# Fitting a minibinder to a mixed polar and nonpolar site

This site poses a problem of mixed chemistry. Nonpolar side chains lie among arginines, a lysine, acidic residues and exposed backbone groups, so a binder has to cover greasy surface without leaving polar atoms unpaired. The target was a pyridoxamine 5'-phosphate oxidase family protein from an uncultured Bilophila species, and the binder was a 65-residue minibinder.

Target sequence: MGRQDRFRSDREFLEGVLNDAEDMTLAMNNNGNAPYVIPVNYVLMGDSLYIHTALTGRKLDLLRQNPRVGFTAYVDVHILREKATTTFRSVYGTGTAVIVEDLEEKRAALDAITVRYKSLCPRPAPDSMLHRVAVIRIDIDSLMGKHAPGEQEALKA

Starting binder: MTLLEDFLAYYSDLSREEFRAAFWVMFNNMALDPPGDSPVAGLSPEEFDAFGERAYEEAQRIARQ

Predicted structure:
């Protein structure tokens, strides 16, 4: 039995996974050494993923050397012991990182992250704080999904 | 002035719940992959939570001045 029918490229599936996942895993080039691979909080806005971080650090150092990244996110992972298989919804892709300099783009990204993670904060960060964080926009270059449906979904097919 | 000092001053009038949520949004991703000089560098989840509480207490002290 082939697994070709589990690949998804439809926008609704891809965005659904990216909007439902708590974190994504970001893989960064490391000048020929083992890739630097870490979890990050993020938000999807249009065709780009946004993260924020401190103004200095290893992420920024590596992205300045090589802005090409890989990423993956997944949800709904369950083991179906009777079938010796696992359910999941996942995406994997590549992108190009840009350090955002435009203050209004930085504000929009931070506001979107606040909404995504359901913060109760009644007001957005002021301009002085926006100047003290880095915002990274990852422009998505390729994106593919993969789906192993649960038992109920499989019975409907 | 540091990001943390700005944060404490700007959000010093928030309730504990509002402050802690704002703190998480601002600093959690920095804790997941901290720079070496970050105020949250190297903190475990428990230490990060405790640090957020101490930050709230400091913000309350600032608000009373």
């Amino acid at each position: 039995m082939g697994r070709q029918d589990r690949f998804r490229s439809d926008r609704e599936f891809l965005e659904g996974v990216l909007n439902d996942a708590e974190d994504m895993t970001l893989a960064m080039n490391n000048n020929g050494n083992a890739p630097y691979v870490i979890p990050v909080n993020y938000v999807l806005m249009g065709d780009s993923l946004y993260i924020h971080t401190a103004l200095t650090g290893r992420k920024l150092d590596l992205l300045r050397q090589n802005p090409r990244v890989g990423f993956t996110a997944y949800v709904d992972v369950h083991i179906l012991r009777e079938k010796a298989t696992t359910t999941f919804r996942s995406v994997y892709g590549t992108g190009t990182a840009v350090i955002v300099e435009d203050l209004e783009e930085k504000r929009a990204a931070l506001d979107a992250i606040t909404v995504r993670y359901k913060s109760l904060c009644p007001r957005p960060a002021p301009d002085s704080m926006l100047h003290r964080v880095a915002v990274i926009r990852i422009d998505i270059d390729s994106l593919m999904g993969k789906h192993a449906p649960g038992e109920q979904e499989a019975l409907k097919a | 002035m540091t990001l943390l000092e700005d944060f404490l001053a700007y959000y010093s009038d928030l309730s504990r719940e509002e402050f802690r949520a704002a703190f998480w949004v601002m600093f959690n991703n920095m804790a997941l992959d901290p720079p070496g000089d970050s105020p949250v560098a190297g903190l475990s989840p428990e230490e990060f939570d405790a640090f957020g509480e101490r930050a709230y207490e400091e913000a309350q002290r600032i608000a009373r001045q």

All structures and outcomes here were computed rather than measured, and only experiments could confirm these predictions. Each candidate was made from the best design so far and compared with it. Mutations always refer to the binder.

## D6E+L32A

This pair was expected to enhance affinity and was carried forward. In the binder's first helix, Glu6 kept the salt bridge that Asp6 had made to target Arg132, and it also hydrogen-bonded to target Ser128 and rested against Met129, probably thanks to its extra length. In the second helix, Leu32 and Ala32 both merely grazed the target. Neither mutation was tested alone.

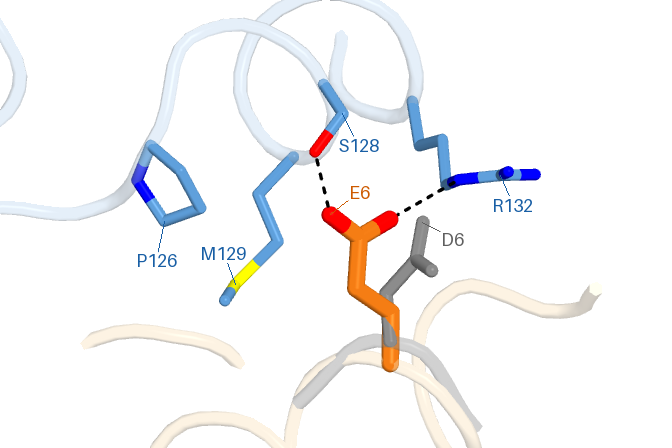
D6E beside target Ser128, Met129 and Arg132, with the old side chain gray, the new one orange and target residues blue. The close-ups each come from a single predicted structure, whose polar contacts are dashed; the description keeps to bonds found in a majority of the models.

## M26L+A32Y

Predicted affinity was essentially unchanged, and the pair was not kept. In the second helix, Leu26 preserved the backbone hydrogen bond from Met26 to target His52. Tyr32 lay against target Ile38 and Pro39, which alanine had only brushed, but binder Met30 lost touch with target Val133. Gains and losses may have cancelled.

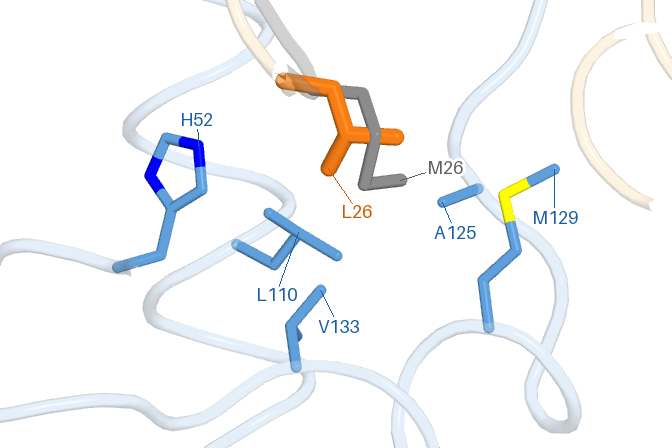
M26L with target His52, Leu110, Met129 and Val133.

## Y10H+V25K

Together these mutations were expected to reduce affinity. In the first helix, His10 lost the tyrosine's packing against target Arg123 and its hydrogen bond to the Pro124 backbone. In the second, Lys25 gained a hydrogen bond to target Thr114 but put a charge beside nonpolar Ile113. Either change could have been costly.

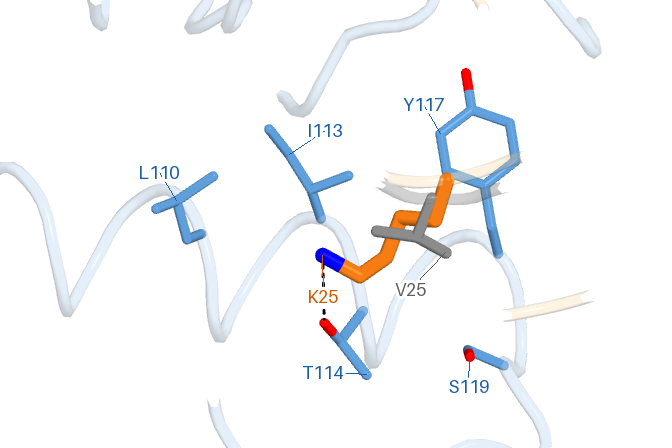
V25K among target Ile113, Thr114, Tyr117 and Ser119.

## Y10K+E18Y

A large reduction in affinity was expected for this candidate. Binder Tyr10 had covered target Arg123, Pro126 and Met129, while Glu18 in the second helix had leaned on target Leu120. The variant could not be placed reliably on the target, so its contacts offered no explanation.

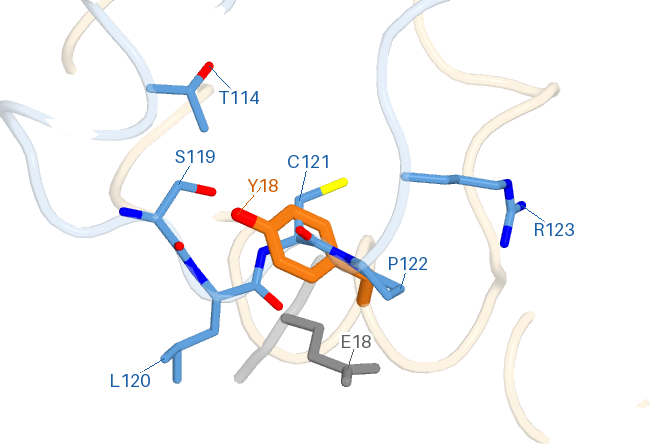
E18Y, with the variant laid onto the earlier design's pose, near target Ser119, Leu120 and Pro122.

## E6Y+N29A

This combination was expected to reduce affinity. Tyr6 still touched target Ser128 and Met129 but gave up the hydrogen bond to Ser128 and the salt bridge to Arg132. In the second helix, Ala29 rested on target His52 without the asparagine's hydrogen bonds to the Asn41 and His52 backbones. Lost polar pairing at either position was a plausible cause.

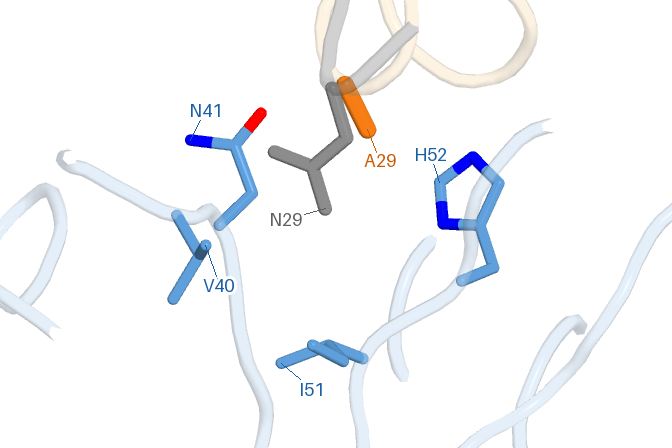
N29A beside target Val40, Asn41 and His52.

## N29T+P35L

Enhanced affinity was expected here, and both mutations joined the best design so far. Thr29 dropped some of the asparagine's bonds but, unlike alanine, kept the one to the target Asn41 backbone. In the loop after the second helix, Pro35 had scarcely reached the target, whereas Leu35 nestled against target Tyr36 and Arg58 and made a backbone-to-backbone hydrogen bond with Arg58. Replacing proline supplies a backbone NH, which may have helped, though the two contributions were not separated.

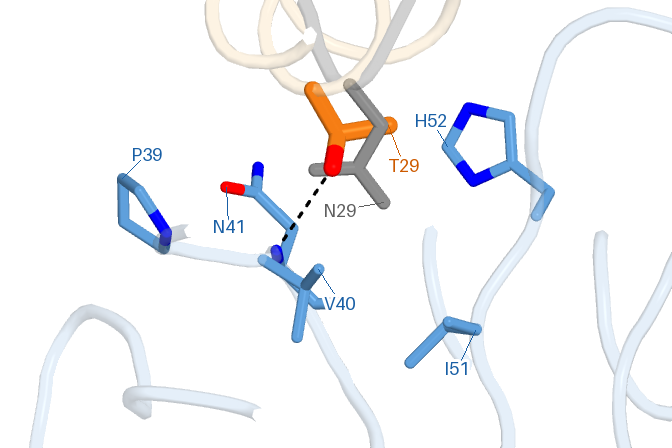
N29T with target Pro39, Val40, Asn41 and His52.

## E6K+L35V

The pair was expected to reduce affinity. Lys6 lost the glutamate's hydrogen bonds and salt bridge, and it brought a positive side chain up to target Arg132. Val35 retained the backbone bond to target Arg58 but no longer reached Tyr36. Both the charge reversal and the shorter side chain could have contributed.

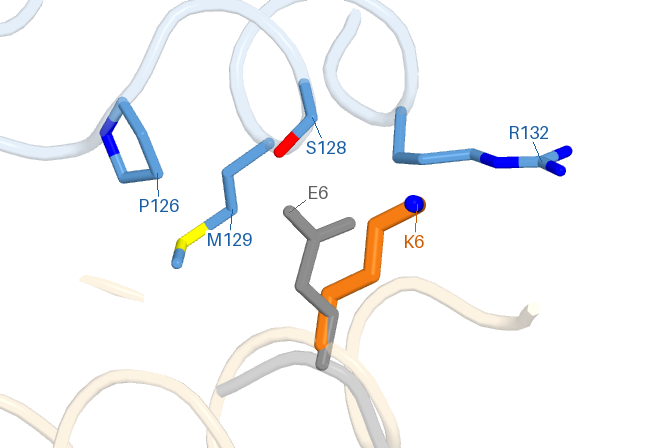
E6K near target Ser128, Met129 and Arg132.

## L3K

This single mutation was expected to reduce affinity sharply. Leu3, early in the first helix, had sat against target Met129, Arg132 and Val133. No trustworthy binding arrangement emerged for the variant, but a lysine would plausibly be a poor match for nonpolar surface bordered by an arginine.

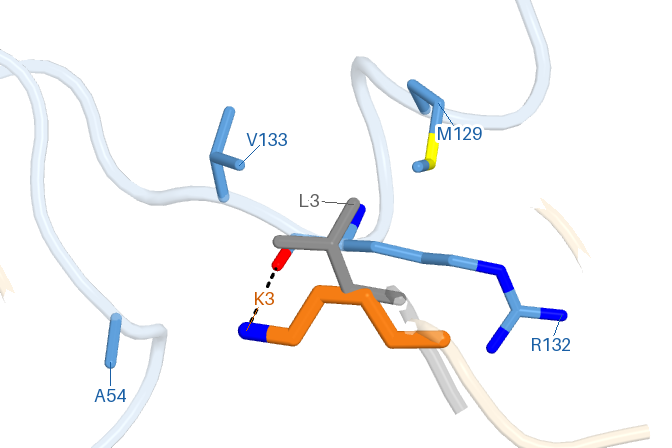
L3K with target Met129, Arg132 and Val133.

## E18D+M30G

Affinity was expected to be greatly reduced by this pair. Binder Met30 had covered target Thr53 and Ala54, while Gly30 held no lasting contact. Asp18 touched target Pro122 in place of Leu120, and binder Leu3, Tyr11 and Leu14 each lost some packing. Glycine may also have loosened the second helix, although its effect was not isolated.

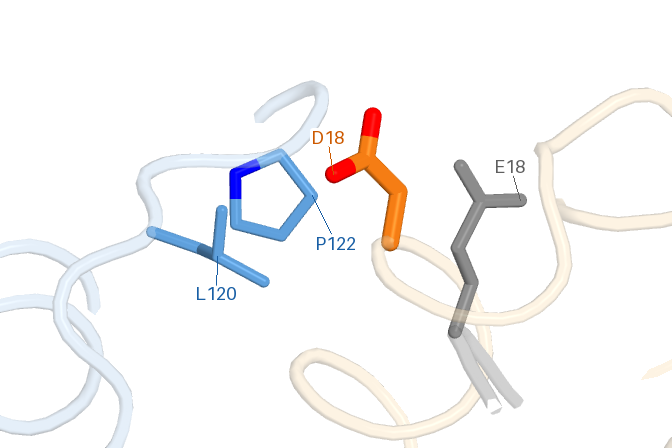
E18D beside target Leu120 and Pro122.

## G36K

No appreciable change in affinity was expected, so glycine stayed. Binder Gly36 had only skimmed target Thr56 and Gly57, and lysine found no stable partner from this loop position. The binder shifted, gaining contacts along its second helix and losing others near its N-terminus, perhaps an even trade.

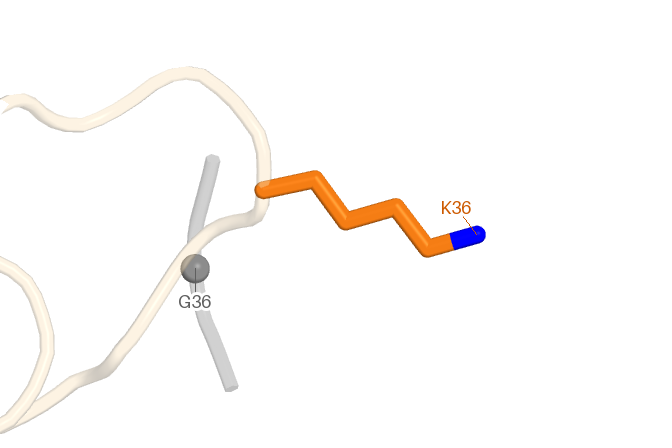
G36K, with the old binder laid onto the new pose and no target residue close enough to draw.

## D13E+E17D

These mutations were expected to leave affinity about level and were set aside. In the loop between the helices, Glu13 lost the salt bridge that Asp13 had made to target Arg123. The shorter Asp17 nearly lost touch with target Leu120, while binder Val25 gained contact with target Tyr117. The salt bridge appeared dispensable, as surface ion pairs often are.

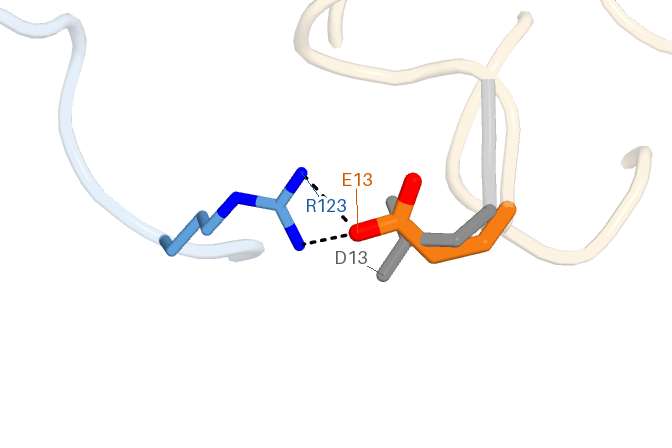
D13E near target Arg123.

## A32R

Arginine at this position was expected to enhance affinity, and it was carried forward. It kept the alanine's contact with target Pro39 and added a salt bridge to target Asp23. With no other mutation or contact change, that charge pairing was the likely source of the gain.

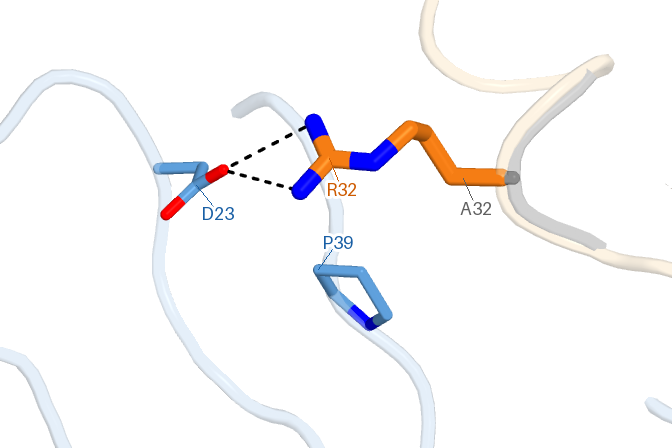
A32R with target Asp23 and Pro39.

## M30N

On its own, M30N was expected to reduce affinity. The asparagine hydrogen-bonded to the backbone of target Ala54 but surrendered the methionine's packing against Thr53 and Ala54. Nonpolar coverage seemed worth more here than the new bond, which also fitted the earlier glycine candidate.

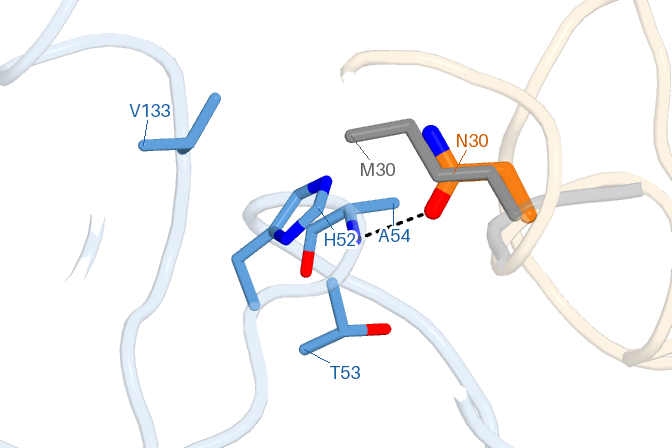
M30N beside target His52, Thr53 and Ala54.

## Y10D+A21L

Reduced affinity was expected from this pair. In the second helix, Leu21 extended the alanine's contact with target Leu120 to Lys118 and Ser119. Asp10, however, lost the packing on target Arg123 and the bond to Pro124, and neighboring binder Tyr11 lost its hydrogen bonds to the target. Losing the aromatic ring may have outweighed any benefit from leucine.

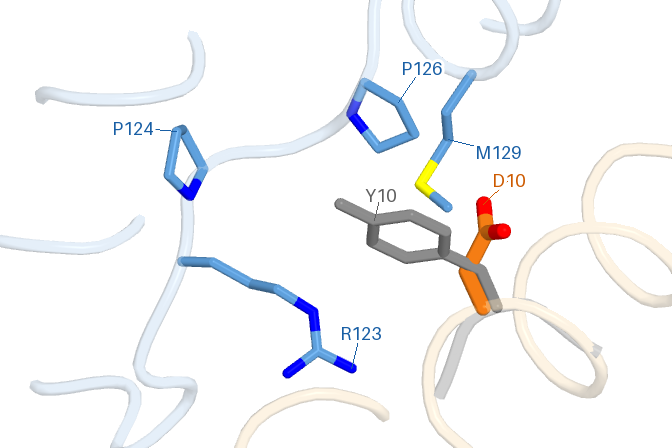
Y10D with target Arg123, Pro124, Pro126 and Met129.

## Y11F

Predicted affinity held roughly steady, and tyrosine was retained. Phe11 sat against target Cys121, Arg123 and Met129 just as Tyr11 had, without the hydrogen bonds to the Arg123 and Ala125 backbones. The hydroxyl therefore seemed to add little, perhaps because bonding to the target only repaid the cost of leaving water.

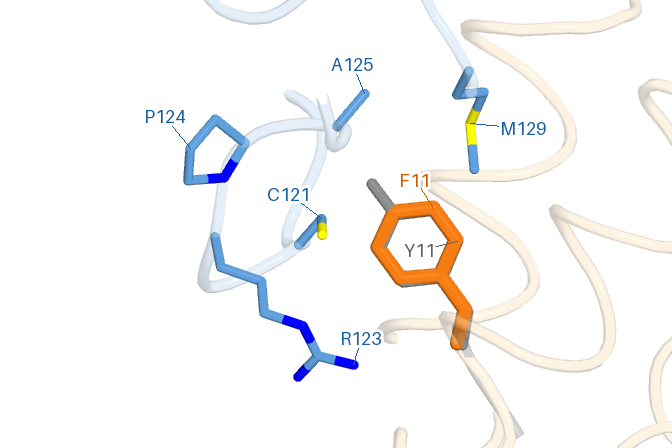
Y11F among target Cys121, Arg123, Ala125 and Met129.

## D33G

This loop mutation was expected to reduce affinity. Asp33 had formed a salt bridge with target Lys59, hydrogen-bonded to Tyr36 and touched Ile38, and glycine kept none of this. The binder also shifted, costing its distant Leu3 and Glu6 some contacts, which suggested that the aspartate helped to position it.

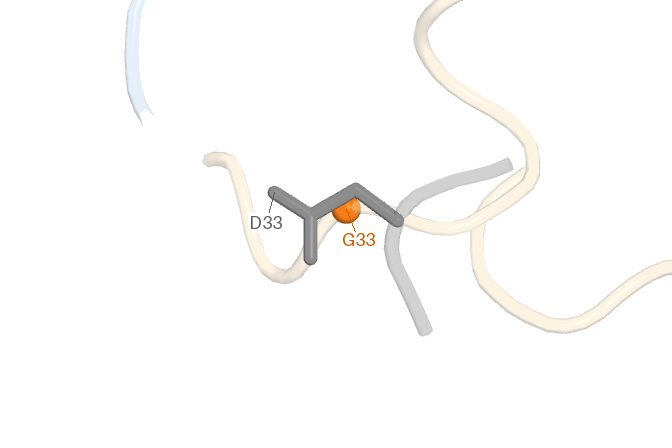
D33G, with the old binder laid onto the new pose and no target residue near enough to show.

## V25T+S38A

The expected effect was a reduction in affinity. Thr25 kept its backbone bond to target His52 and its contact with Ser119, but lost the valine's contacts with Thr114 and Tyr117. Binder loop position 38 hardly met target Ala54 with either side chain. Added polarity at position 25 was thus the likelier cause, though unproven.

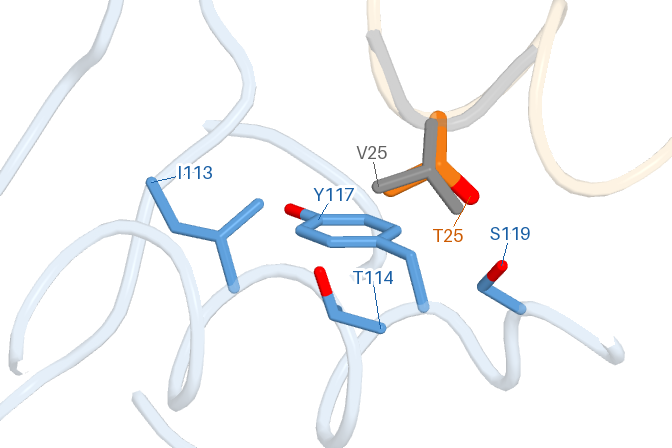
V25T beside target Thr114, Tyr117 and Ser119.

## E6R+Y10D

This candidate was expected to reduce affinity. Arg6 replaced the salt bridge to target Arg132 with a close approach of like charges. Asp10 found a hydrogen bond to target Ser128 but again lost the tyrosine's packing on Arg123 and bond to Pro124. Repulsion and lost packing probably both counted.

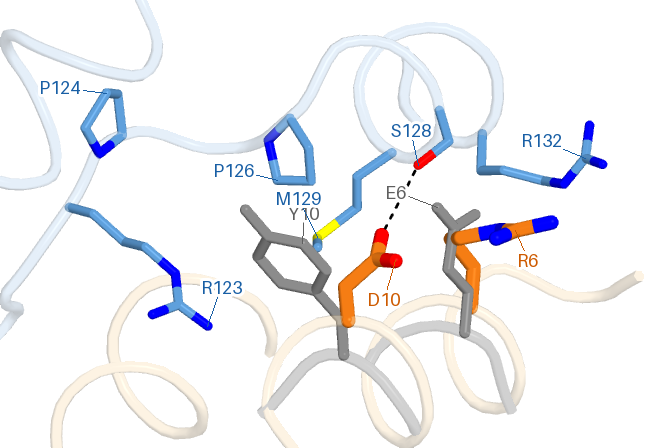
Y10D and E6R with target Arg123, Pro124, Ser128 and Arg132.

## What this target wants from a binder

The best design overall came from the A32R candidate and carried D6E+N29T+L32R+P35L relative to the start. Its interface was modelled with confidence, and together these mutations were expected to enhance affinity greatly.

Final binder: MTLLEEFLAYYSDLSREEFRAAFWVMFNTMARDPLGDSPVAGLSPEEFDAFGERAYEEAQRIARQ

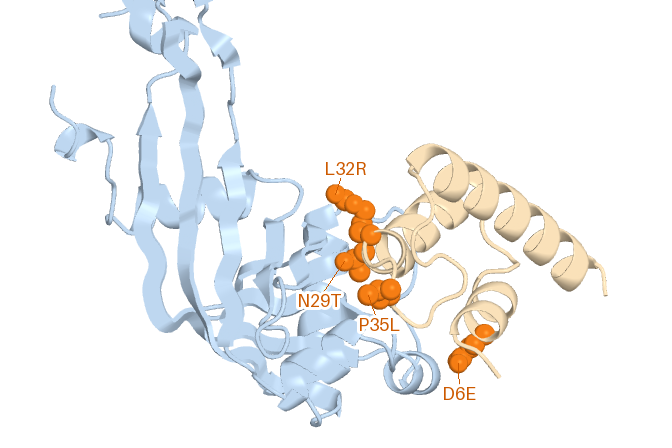
The whole final complex, with the target pale blue, the binder pale orange and side chains that differ from the start as orange spheres.

The clearest preferences came from single mutations. The predictions favored nonpolar side chains at binder positions 3 and 30, with leucine against target Met129 and Val133 and methionine over target Thr53 and Ala54. They also favored complementary charges, with binder Arg32 facing target Asp23 and binder Asp33 facing target Lys59.

Paired mutations gave less certain guidance. They favored glutamate at binder position 6 opposite target Arg132, tyrosine at 10 along the target's Arg123 loop, and valine at 25 near target Thr114 and Tyr117. Threonine at 29, bonding to the target Asn41 backbone, was favored together with leucine at 35, spanning target Tyr36 and Arg58.

The predictions argued against positive charge at binder positions 3 and 6, glycine at 30 or 33, polar replacements at 25 or 30, and loss of the tyrosine at 10. They tolerated removal of the binder's Tyr11 hydroxyl and Asp13 salt bridge, so a polar contact in a model did not always add to predicted affinity.